Shaping a nanobody against a ribosomal L7Ae family protein

A surface that mixes charged side chains, hydrophobic patches and exposed backbone poses a chemical problem: a binder must cover the greasy parts while replacing the water it strips from the polar ones. The site on this target, ribosomal protein L7Ae/L30e/S12e/Gadd45 from the Terrabacteria group, was such a surface. All structures and binding outcomes here were computational estimates, and none was measured.

Target sequence: MLKPLGIANSARKLVSGTDFVVDAIRSNKAKLVFLANDASDNTKKKVRDKASFYGVEIIEDFDTNSLSKEIGKKNIKAIAIIDQGFANMFKK

Starting nanobody: QVQLVESGGGLVQAGDSLRLSCAASGRTSSLRAMAWFRQAPGKEREFVAAITLNLGRTYYADSVRGRFTISKDNAKNTVNLRMNSLKSEDTAIYYCAATVKAYFSGISEPDFYDYWGQGTQVTVSS

A model of the two together, with the target as the first chain:
């Protein structure tokens, strides 16, 4: 269920793109990460290692197309929500 | 650096309920998810349920979905497994496991987990 992701994008409360996501993780801005399940092994390792080190949860349930479409972009492998309120919308 | 201790196992009759608990101690701030596995005699260790410690997302094996509930108590660093409608095929040693990985695509695989408890026996008689 990705609708909260589109809303967070419209509110400018996320960053997209692998390098921007990694930077947000390292700077303690990322509250939740989406990583495309069809991303390359190198991309997955880069994001997973940083998220695990800094304690940022990753959702890997969606592919590149689903993530990209929800935020109106193309070829997006990673997204970081930078607002705790929006991240909490993905709690069960 | 992390110790996991299971409790709550025992002998019950089919149809009964049981509640297992797993207490984590040590460097628990590094843990990202906790899970239950079980192993019956002569079988491979199999995934039962898992919960992520931040968002509380839950995962269940098909064989227990709707009967078992995993939950967490953040204040006590414990994870619980409430087992309802127990069947003889639920008889096994139940193991608590924990991971430091922030991604959960392998959450049902034993090799995914970094720490393991010693296990607690659950026996369901007919």
């Amino acid at each position: 269920m990705l609708k909260p992701l589109g809303i967070a994008n419209s509110a400018r409360k996320l960053v997209s793109g692998t390098d921007f996501v990694v930077d947000a993780i390292r700077s303690n801005k990322a509250k939740l990460v989406f990583l495309a399940n069809d991303a390359s092994d190198n991309t997955k390792k880069k994001v997973r290692d940083k998220a695990s080190f800094y304690g940022v949860e990753i959702i890997e349930d969606f592919d590149t197309n689903s993530l990209s479409k929800e935020i109106g972009k193309k070829n997006i492998k990673a997204i970081a929500i930078i607002d705790q309120g929006f991240a909490n919308m993905f709690k069960k | 650096q992390v110790q996991l201790v299971e409790s709550g196992g025992g002998l019950v009759q089919a149809g009964d309920s049981l509640r297992l608990s797993c207490a984590a101690s040590g460097r628990t701030s590094s843990l990202r998810a906790m899970a239950w596995f079980r192993q019956a005699p002569g079988k491979e260790r199999e995934f039962v349920a898992a919960i992520t410690l931040n968002l509380g997302r839950t995962y269940y094996a098909d064989s227990v979905r709707g009967r078992f509930t995993i939950s967490k108590d953040n204040a006590k660093n414990t994870v619980n497994l409430r087992m309802n409608s127990l069947k003889s095929e639920d008889t096994a040693i139940y193991y608590c496991a924990a991971t430091v990985k922030a991604y959960f695509s392998g959450i049902s695989e034993p090799d995914f987990y970094d720490y393991w408890g010693q296990g607690t026996q659950v026996t369901v008689s007919s």

Residues are numbered sequentially along each chain, without an antibody numbering scheme. In each round, a script made one or two swaps in the incumbent, the best nanobody so far.

Round 1 changed Ala102 to Gly in the binder's CDR3 loop. The alanine had rested against the target's Ala51 and Ser52, with backbone hydrogen bonds to Ser52 and Ile58. The modelled interaction became much weaker. No reliable binding pose emerged, perhaps because glycine removed a snug methyl group and loosened the backbone.

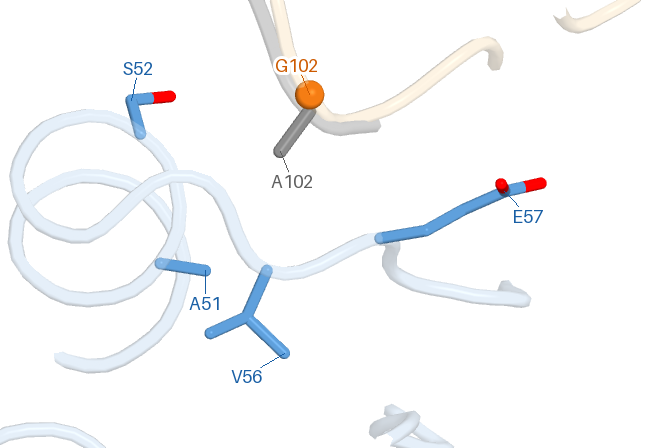
Ala102 to Gly near target Ala51, Ser52, Val56 and Glu57, with the old side chain gray, the new orange and the target blue. These views use one predicted model apiece and draw its polar contacts as dashes; a bond that most other predictions lack is treated as absent in the text.

Round 2 swapped Phe104 to Thr in CDR3, removing a ring that lay against target Glu57. The modelled interaction got stronger, and this design became the incumbent. Threonine made no lasting contact, and binder Ser105 lost its hydrogen bond to target Arg48, so the contacts did not explain the gain. Possibly a greasy ring had been a poor neighbour for a carboxylate.

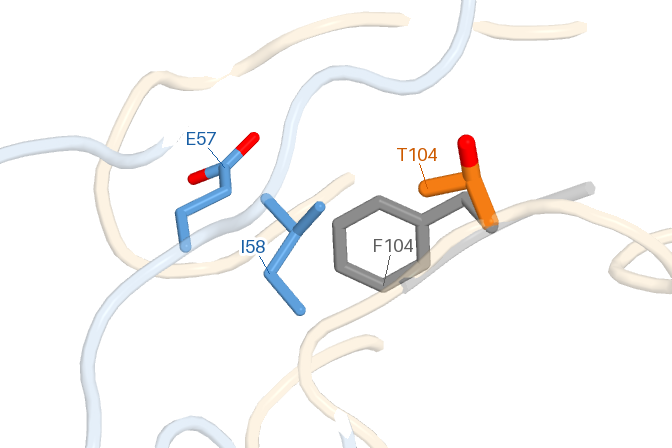
Phe104 to Thr beside target Glu57 and Ile58.

Round 3 combined Leu55 to Tyr with Gly56 to Glu in CDR2. The leucine had touched target Leu32, Glu57, Phe90 and Lys91, with backbone hydrogen bonds to Glu57 and Lys92; the glycine only grazed Lys92. The pair weakened the modelled interaction. Tyrosine gave up Phe90 but reached target Ala87 and hydrogen-bonded to Gln84 and the Lys31 backbone, while glutamate stayed peripheral. Added bonds evidently did not guarantee improvement.

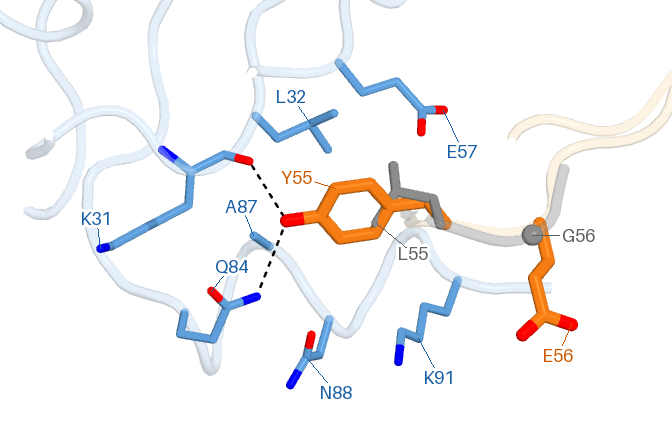
Leu55 to Tyr and Gly56 to Glu, with target Lys31, Leu32, Glu57, Gln84, Ala87 and Lys91.

Round 4 tried Gly56 to Glu alone, at that glancing contact with target Lys92. The modelled interaction was essentially unchanged, and the incumbent stayed. Glutamate merely brushed the lysine and formed no salt bridge, suggesting that it was not solely responsible for the previous result.

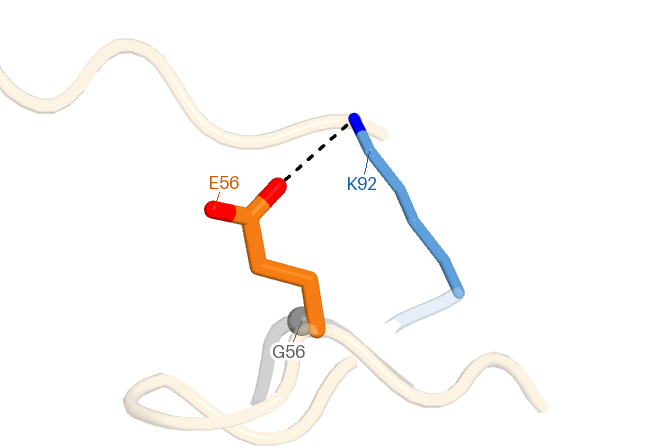
Gly56 to Glu near target Lys92.

Round 5 replaced Arg57 with Tyr in CDR2. The arginine had lain on target Ile59 and formed a salt bridge with Asp61. A much weaker modelled interaction followed. Tyrosine touched target Ile59, Phe90 and Lys92 and bonded to the Phe90 backbone, but the salt bridge vanished, as did contacts from binder Arg32 and the hydrogen bond from binder Thr52. A neutral ring apparently could not replace the charge.

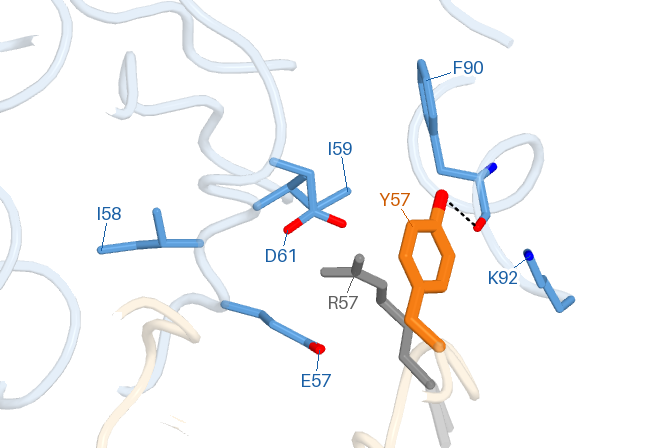
Arg57 to Tyr among target Ile59, Asp61, Phe90 and Lys92.

Round 6 paired Gly56 to Glu, near target Lys92, with Ala102 to Gly, at the contact with target Ala51, Ser52 and Ile58. The modelled interaction weakened sharply. Glutamate now leaned on Lys92, but glycine kept only the Ile58 backbone bond, and binder Arg32 lost contacts. Given their separate results, glycine was the likelier cause.

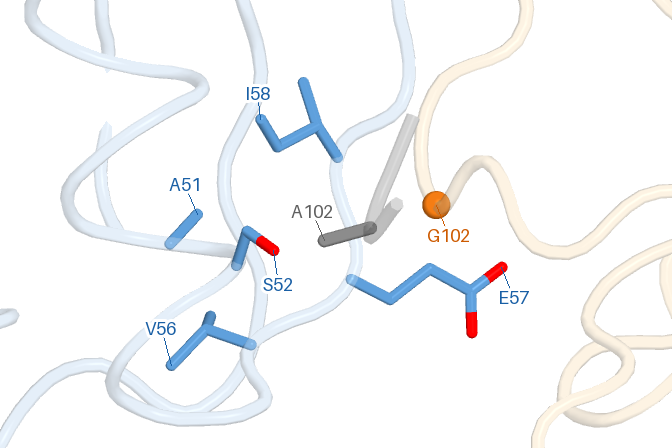
Ala102 to Gly near target Ala51, Ser52 and Ile58.

Round 7 made two CDR3 swaps, Val100 to Thr and Thr104 to Ser. The valine had barely reached target Ser52, and the threonine had no stable partner. Together they strengthened the modelled interaction and were carried forward. Thr100 still skimmed Ser52 and Ser104 just reached target Ile58, too little to explain the gain. More polar residues may have suited these marginal positions.

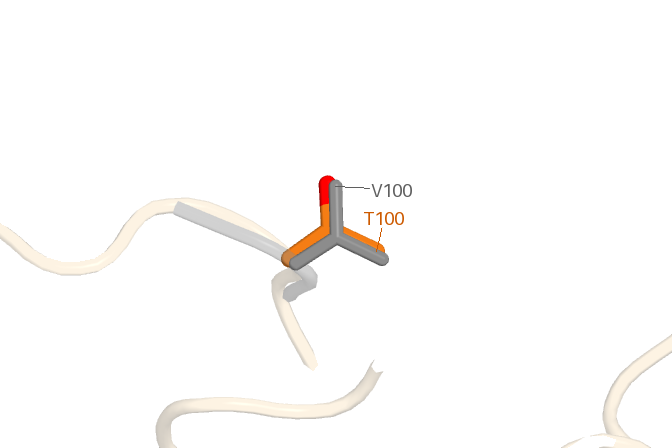
Val100 to Thr, with no target residue close enough to draw.

Round 8 changed Thr52 to His and Asn54 to Lys in CDR2. Both original residues had touched target Glu57, the threonine through a hydrogen bond. The modelled interaction came out far weaker. There was no dependable pose to inspect, though the larger side chains may have crowded the glutamate despite lysine's complementary charge.

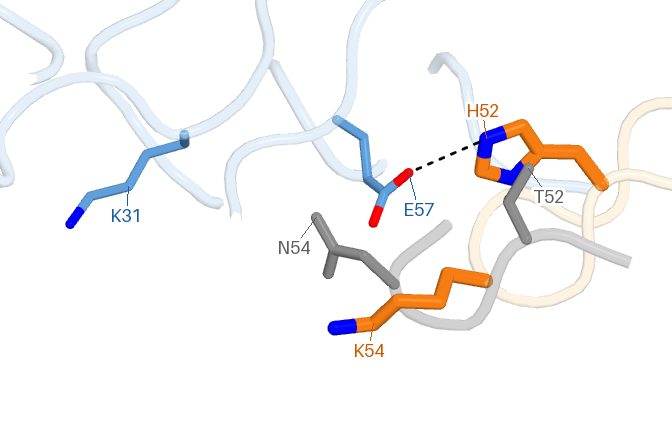
Thr52 to His and Asn54 to Lys near target Lys31 and Glu57.

Round 9 brought Leu55 to Tyr together with Tyr59 to Met in CDR2. Leucine had contacted target Leu32, Glu57, Ile59, Phe90 and Lys91, while Tyr59 had no persistent partner. The modelled interaction grew stronger, giving a new incumbent. Tyr55 again bonded to target Gln84 and the Lys31 backbone, and binder Asn54 gained a hydrogen bond to the target's Gly55 backbone. Met59 made no steady contact. Since tyrosine had also featured in round 3, any benefit from it seemed to depend on the surrounding sequence.

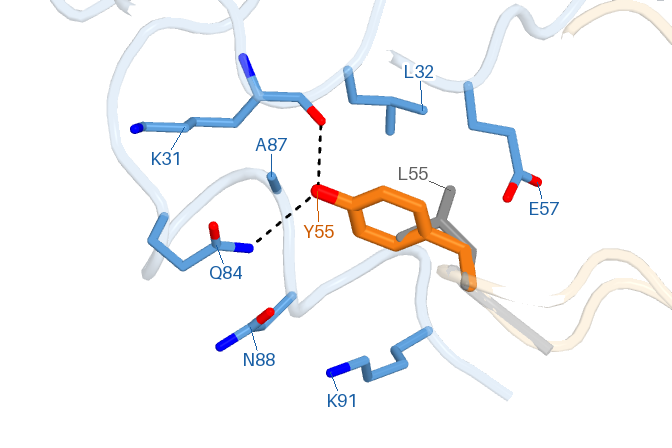
Leu55 to Tyr among target Lys31, Leu32, Glu57, Gln84, Ala87 and Lys91.

Round 10 tested Leu53 to Ile with Tyr55 to His in CDR2. Leu53 had hardly touched target Glu57, whereas Tyr55 spanned target Lys31, Leu32, Gln84, Ala87 and Lys91. This left the modelled interaction much weaker. No trustworthy pose was found. Histidine may have been too short for tyrosine's bonds, or isoleucine's branching may have disturbed the loop.

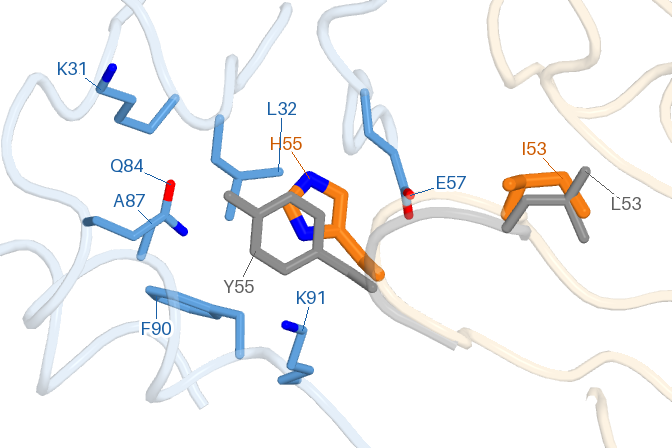
Leu53 to Ile and Tyr55 to His, laid onto the earlier pose near target Lys31, Leu32, Glu57 and Gln84.

Round 11 combined Thr52 to Ser with Ala102 to Gly, altering the residues that held target Glu57 and the Ala51, Ser52 and Ile58 patch, respectively. The modelled interaction fell off steeply. Serine kept the Glu57 hydrogen bond without the packing, glycine made only faint contacts, and binder Arg32, Asn54 and Tyr55 each lost a hydrogen bond. Removing the methyl groups probably unsettled the fit.

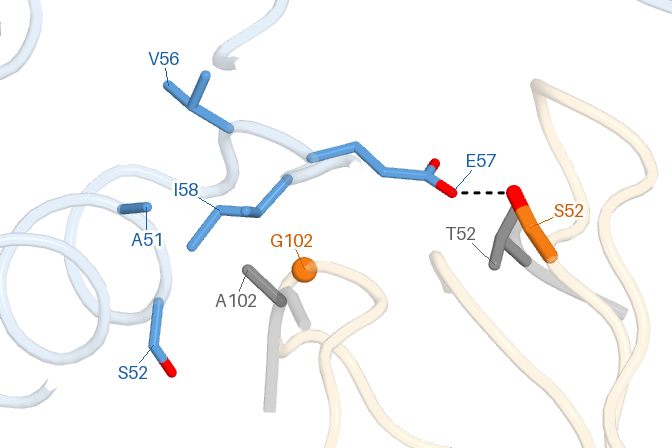
Thr52 to Ser and Ala102 to Gly, with target Ala51, Ser52, Glu57 and Ile58.

Round 12 swapped Ala102 to Trp, again where the binder met target Ala51, Ser52 and Ile58. The result was a far weaker modelled interaction. The complex had no convincing pose, suggesting that the indole could not fit where the backbones approached so closely.

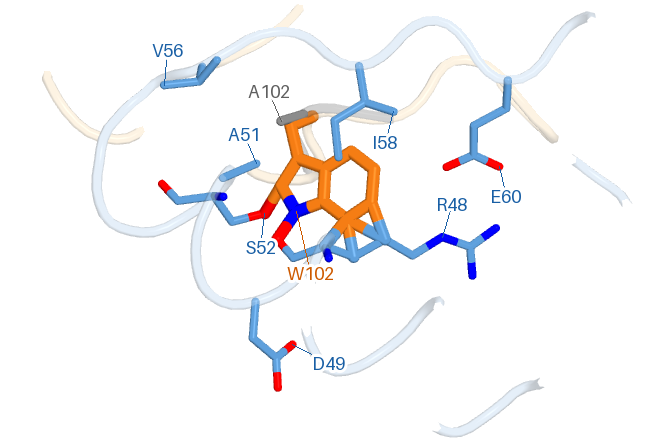
Ala102 to Trp among target Arg48, Ala51, Ser52, Val56 and Ile58.

Round 13 revisited Arg57 to Tyr in the newer incumbent, where arginine still contacted target Ile59 and Asp61. Once more the modelled interaction became much weaker. This time no reliable pose appeared, reinforcing the inference that the salt bridge mattered.

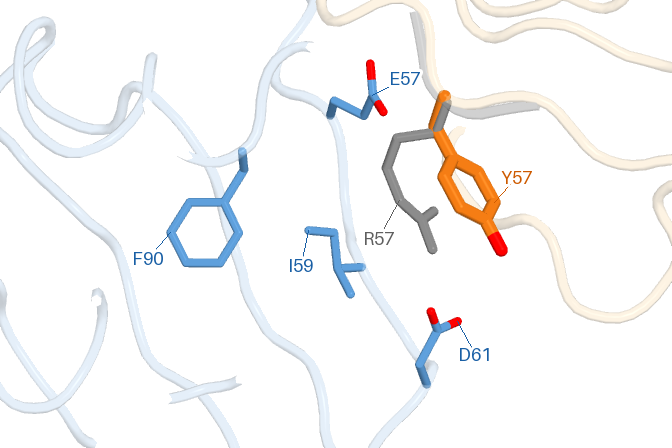
Arg57 to Tyr, laid onto the earlier pose near target Ile59, Asp61 and Phe90.

Round 14 joined Thr100 to Asn with Ala102 to Met. Threonine had grazed target Ser52, while alanine sat against Ala51 and Ser52. The modelled interaction weakened greatly. Asparagine found no steady partner, and the pose shifted, with methionine lying along target Ser52, Gly55, Val56 and Glu57. Binder Arg32 traded its earlier contacts for a salt bridge to Glu57, and binder Thr52 lost its hydrogen bond. Methionine's length plausibly forced the rearrangement.

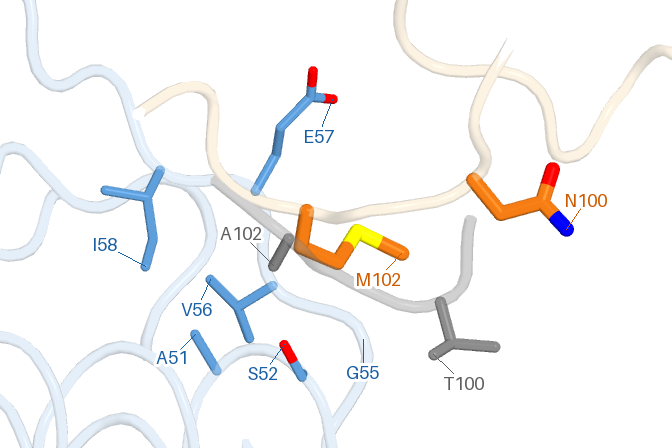
Thr100 to Asn and Ala102 to Met, with target Ala51, Ser52, Gly55, Val56 and Glu57.

Round 15 changed Gly56 to Pro and Tyr103 to Trp. Glycine had brushed target Lys92, and the CDR3 tyrosine had rested on target Arg48, Ile58 and Glu60. The pair gave a much weaker modelled interaction. Without a credible pose the cause stayed open: proline may have strained CDR2, or tryptophan may have been too broad.

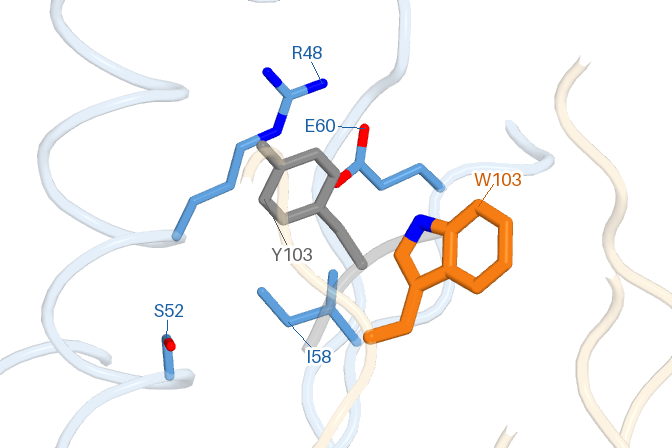
Tyr103 to Trp near target Arg48, Ser52, Ile58 and Glu60.

Round 16 introduced Tyr55 to Thr and Arg57 to Lys, replacing the ring that lay on target Leu32 and Ala87 and the partner of target Asp61. The modelled interaction was far weaker. No pose could be trusted. Threonine lacked tyrosine's reach and lysine lacked arginine's forked hydrogen-bonding group, so either might have contributed.

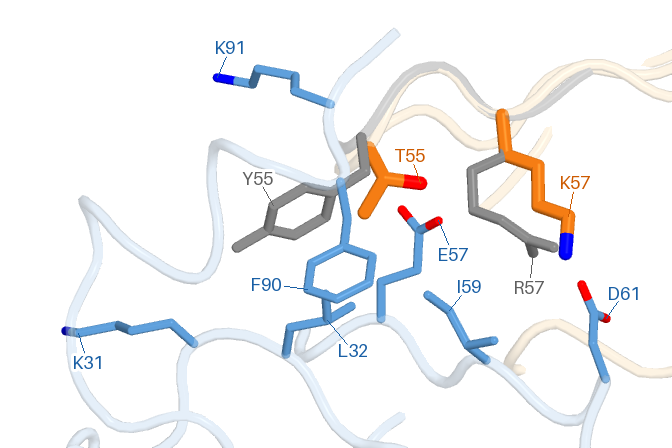
Tyr55 to Thr and Arg57 to Lys, laid onto the earlier pose near target Lys31, Leu32, Ile59 and Asp61.

Round 17 reverted Tyr55 to Leu and Thr100 to Val. Tyrosine had bonded to target Lys31, Glu57, Gln84 and Lys92, while threonine skimmed Ser52. The modelled interaction got weaker. Leucine retained only Leu32 and Glu57, valine stayed marginal, and binder Asn54 lost its bond to target Gly55. The shrunken contact at position 55 was a plausible reason, although neither reversal was tested alone.

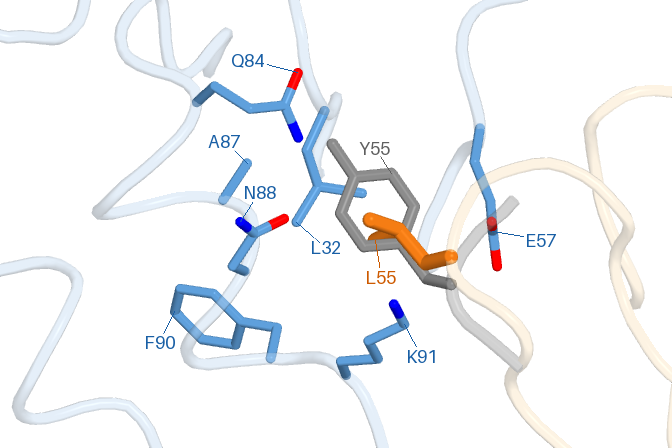
Tyr55 to Leu among target Leu32, Glu57, Gln84, Ala87 and Lys91.

Round 18 swapped Arg32 to Ser in CDR1. The arginine had touched target Gly55 and hydrogen-bonded to the backbone of Ser52 and Phe53. The modelled interaction became much weaker. No reliable pose remained, probably because serine could not reach the carbonyls at the end of that target helix.

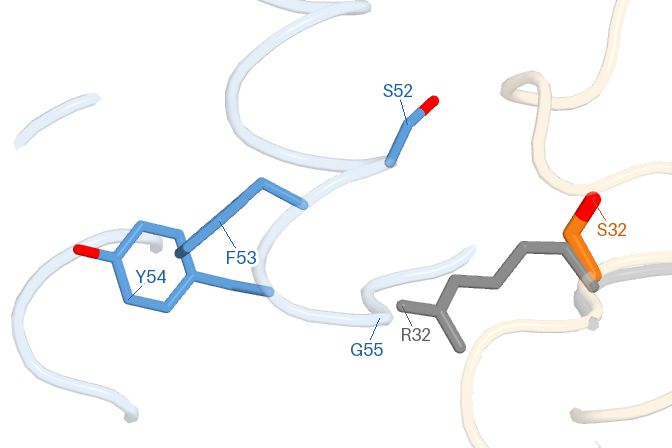
Arg32 to Ser, laid onto the earlier pose near target Ser52, Phe53, Tyr54 and Gly55.

The best design was the incumbent from round 9, carrying Leu55 to Tyr, Tyr59 to Met, Val100 to Thr and Phe104 to Ser. Its modelled interaction was far stronger than the starting nanobody's, with a confidently predicted interface.

Final nanobody: QVQLVESGGGLVQAGDSLRLSCAASGRTSSLRAMAWFRQAPGKEREFVAAITLNYGRTMYADSVRGRFTISKDNAKNTVNLRMNSLKSEDTAIYYCAATTKAYSSGISEPDFYDYWGQGTQVTVSS

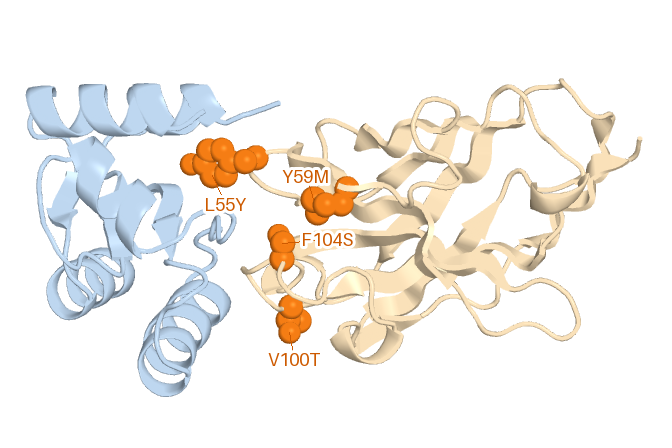
The final complex, with the target pale blue, the binder pale orange and side chains differing from the start as orange spheres.

The predictions favored a binder with arginine at position 32 to meet the target's helix-end carbonyls, arginine at 57 to pair with target Asp61, and alanine at 102 to fit beside target Ala51 and Ser52 while bonding to the Ile58 backbone. With less certainty, since the swaps came in pairs, they favored binder Thr52 against target Glu57, Asn54 by target Gly55, Tyr103 over target Arg48, Ile58 and Glu60, and Tyr55, accompanied by Met59, reaching target Lys31 and Gln84. Small polar residues suited binder position 104 and possibly 100. The predictions argued against glycine or bulk at 102, shortening Arg32, and trading the charge of Arg57 for extra packing.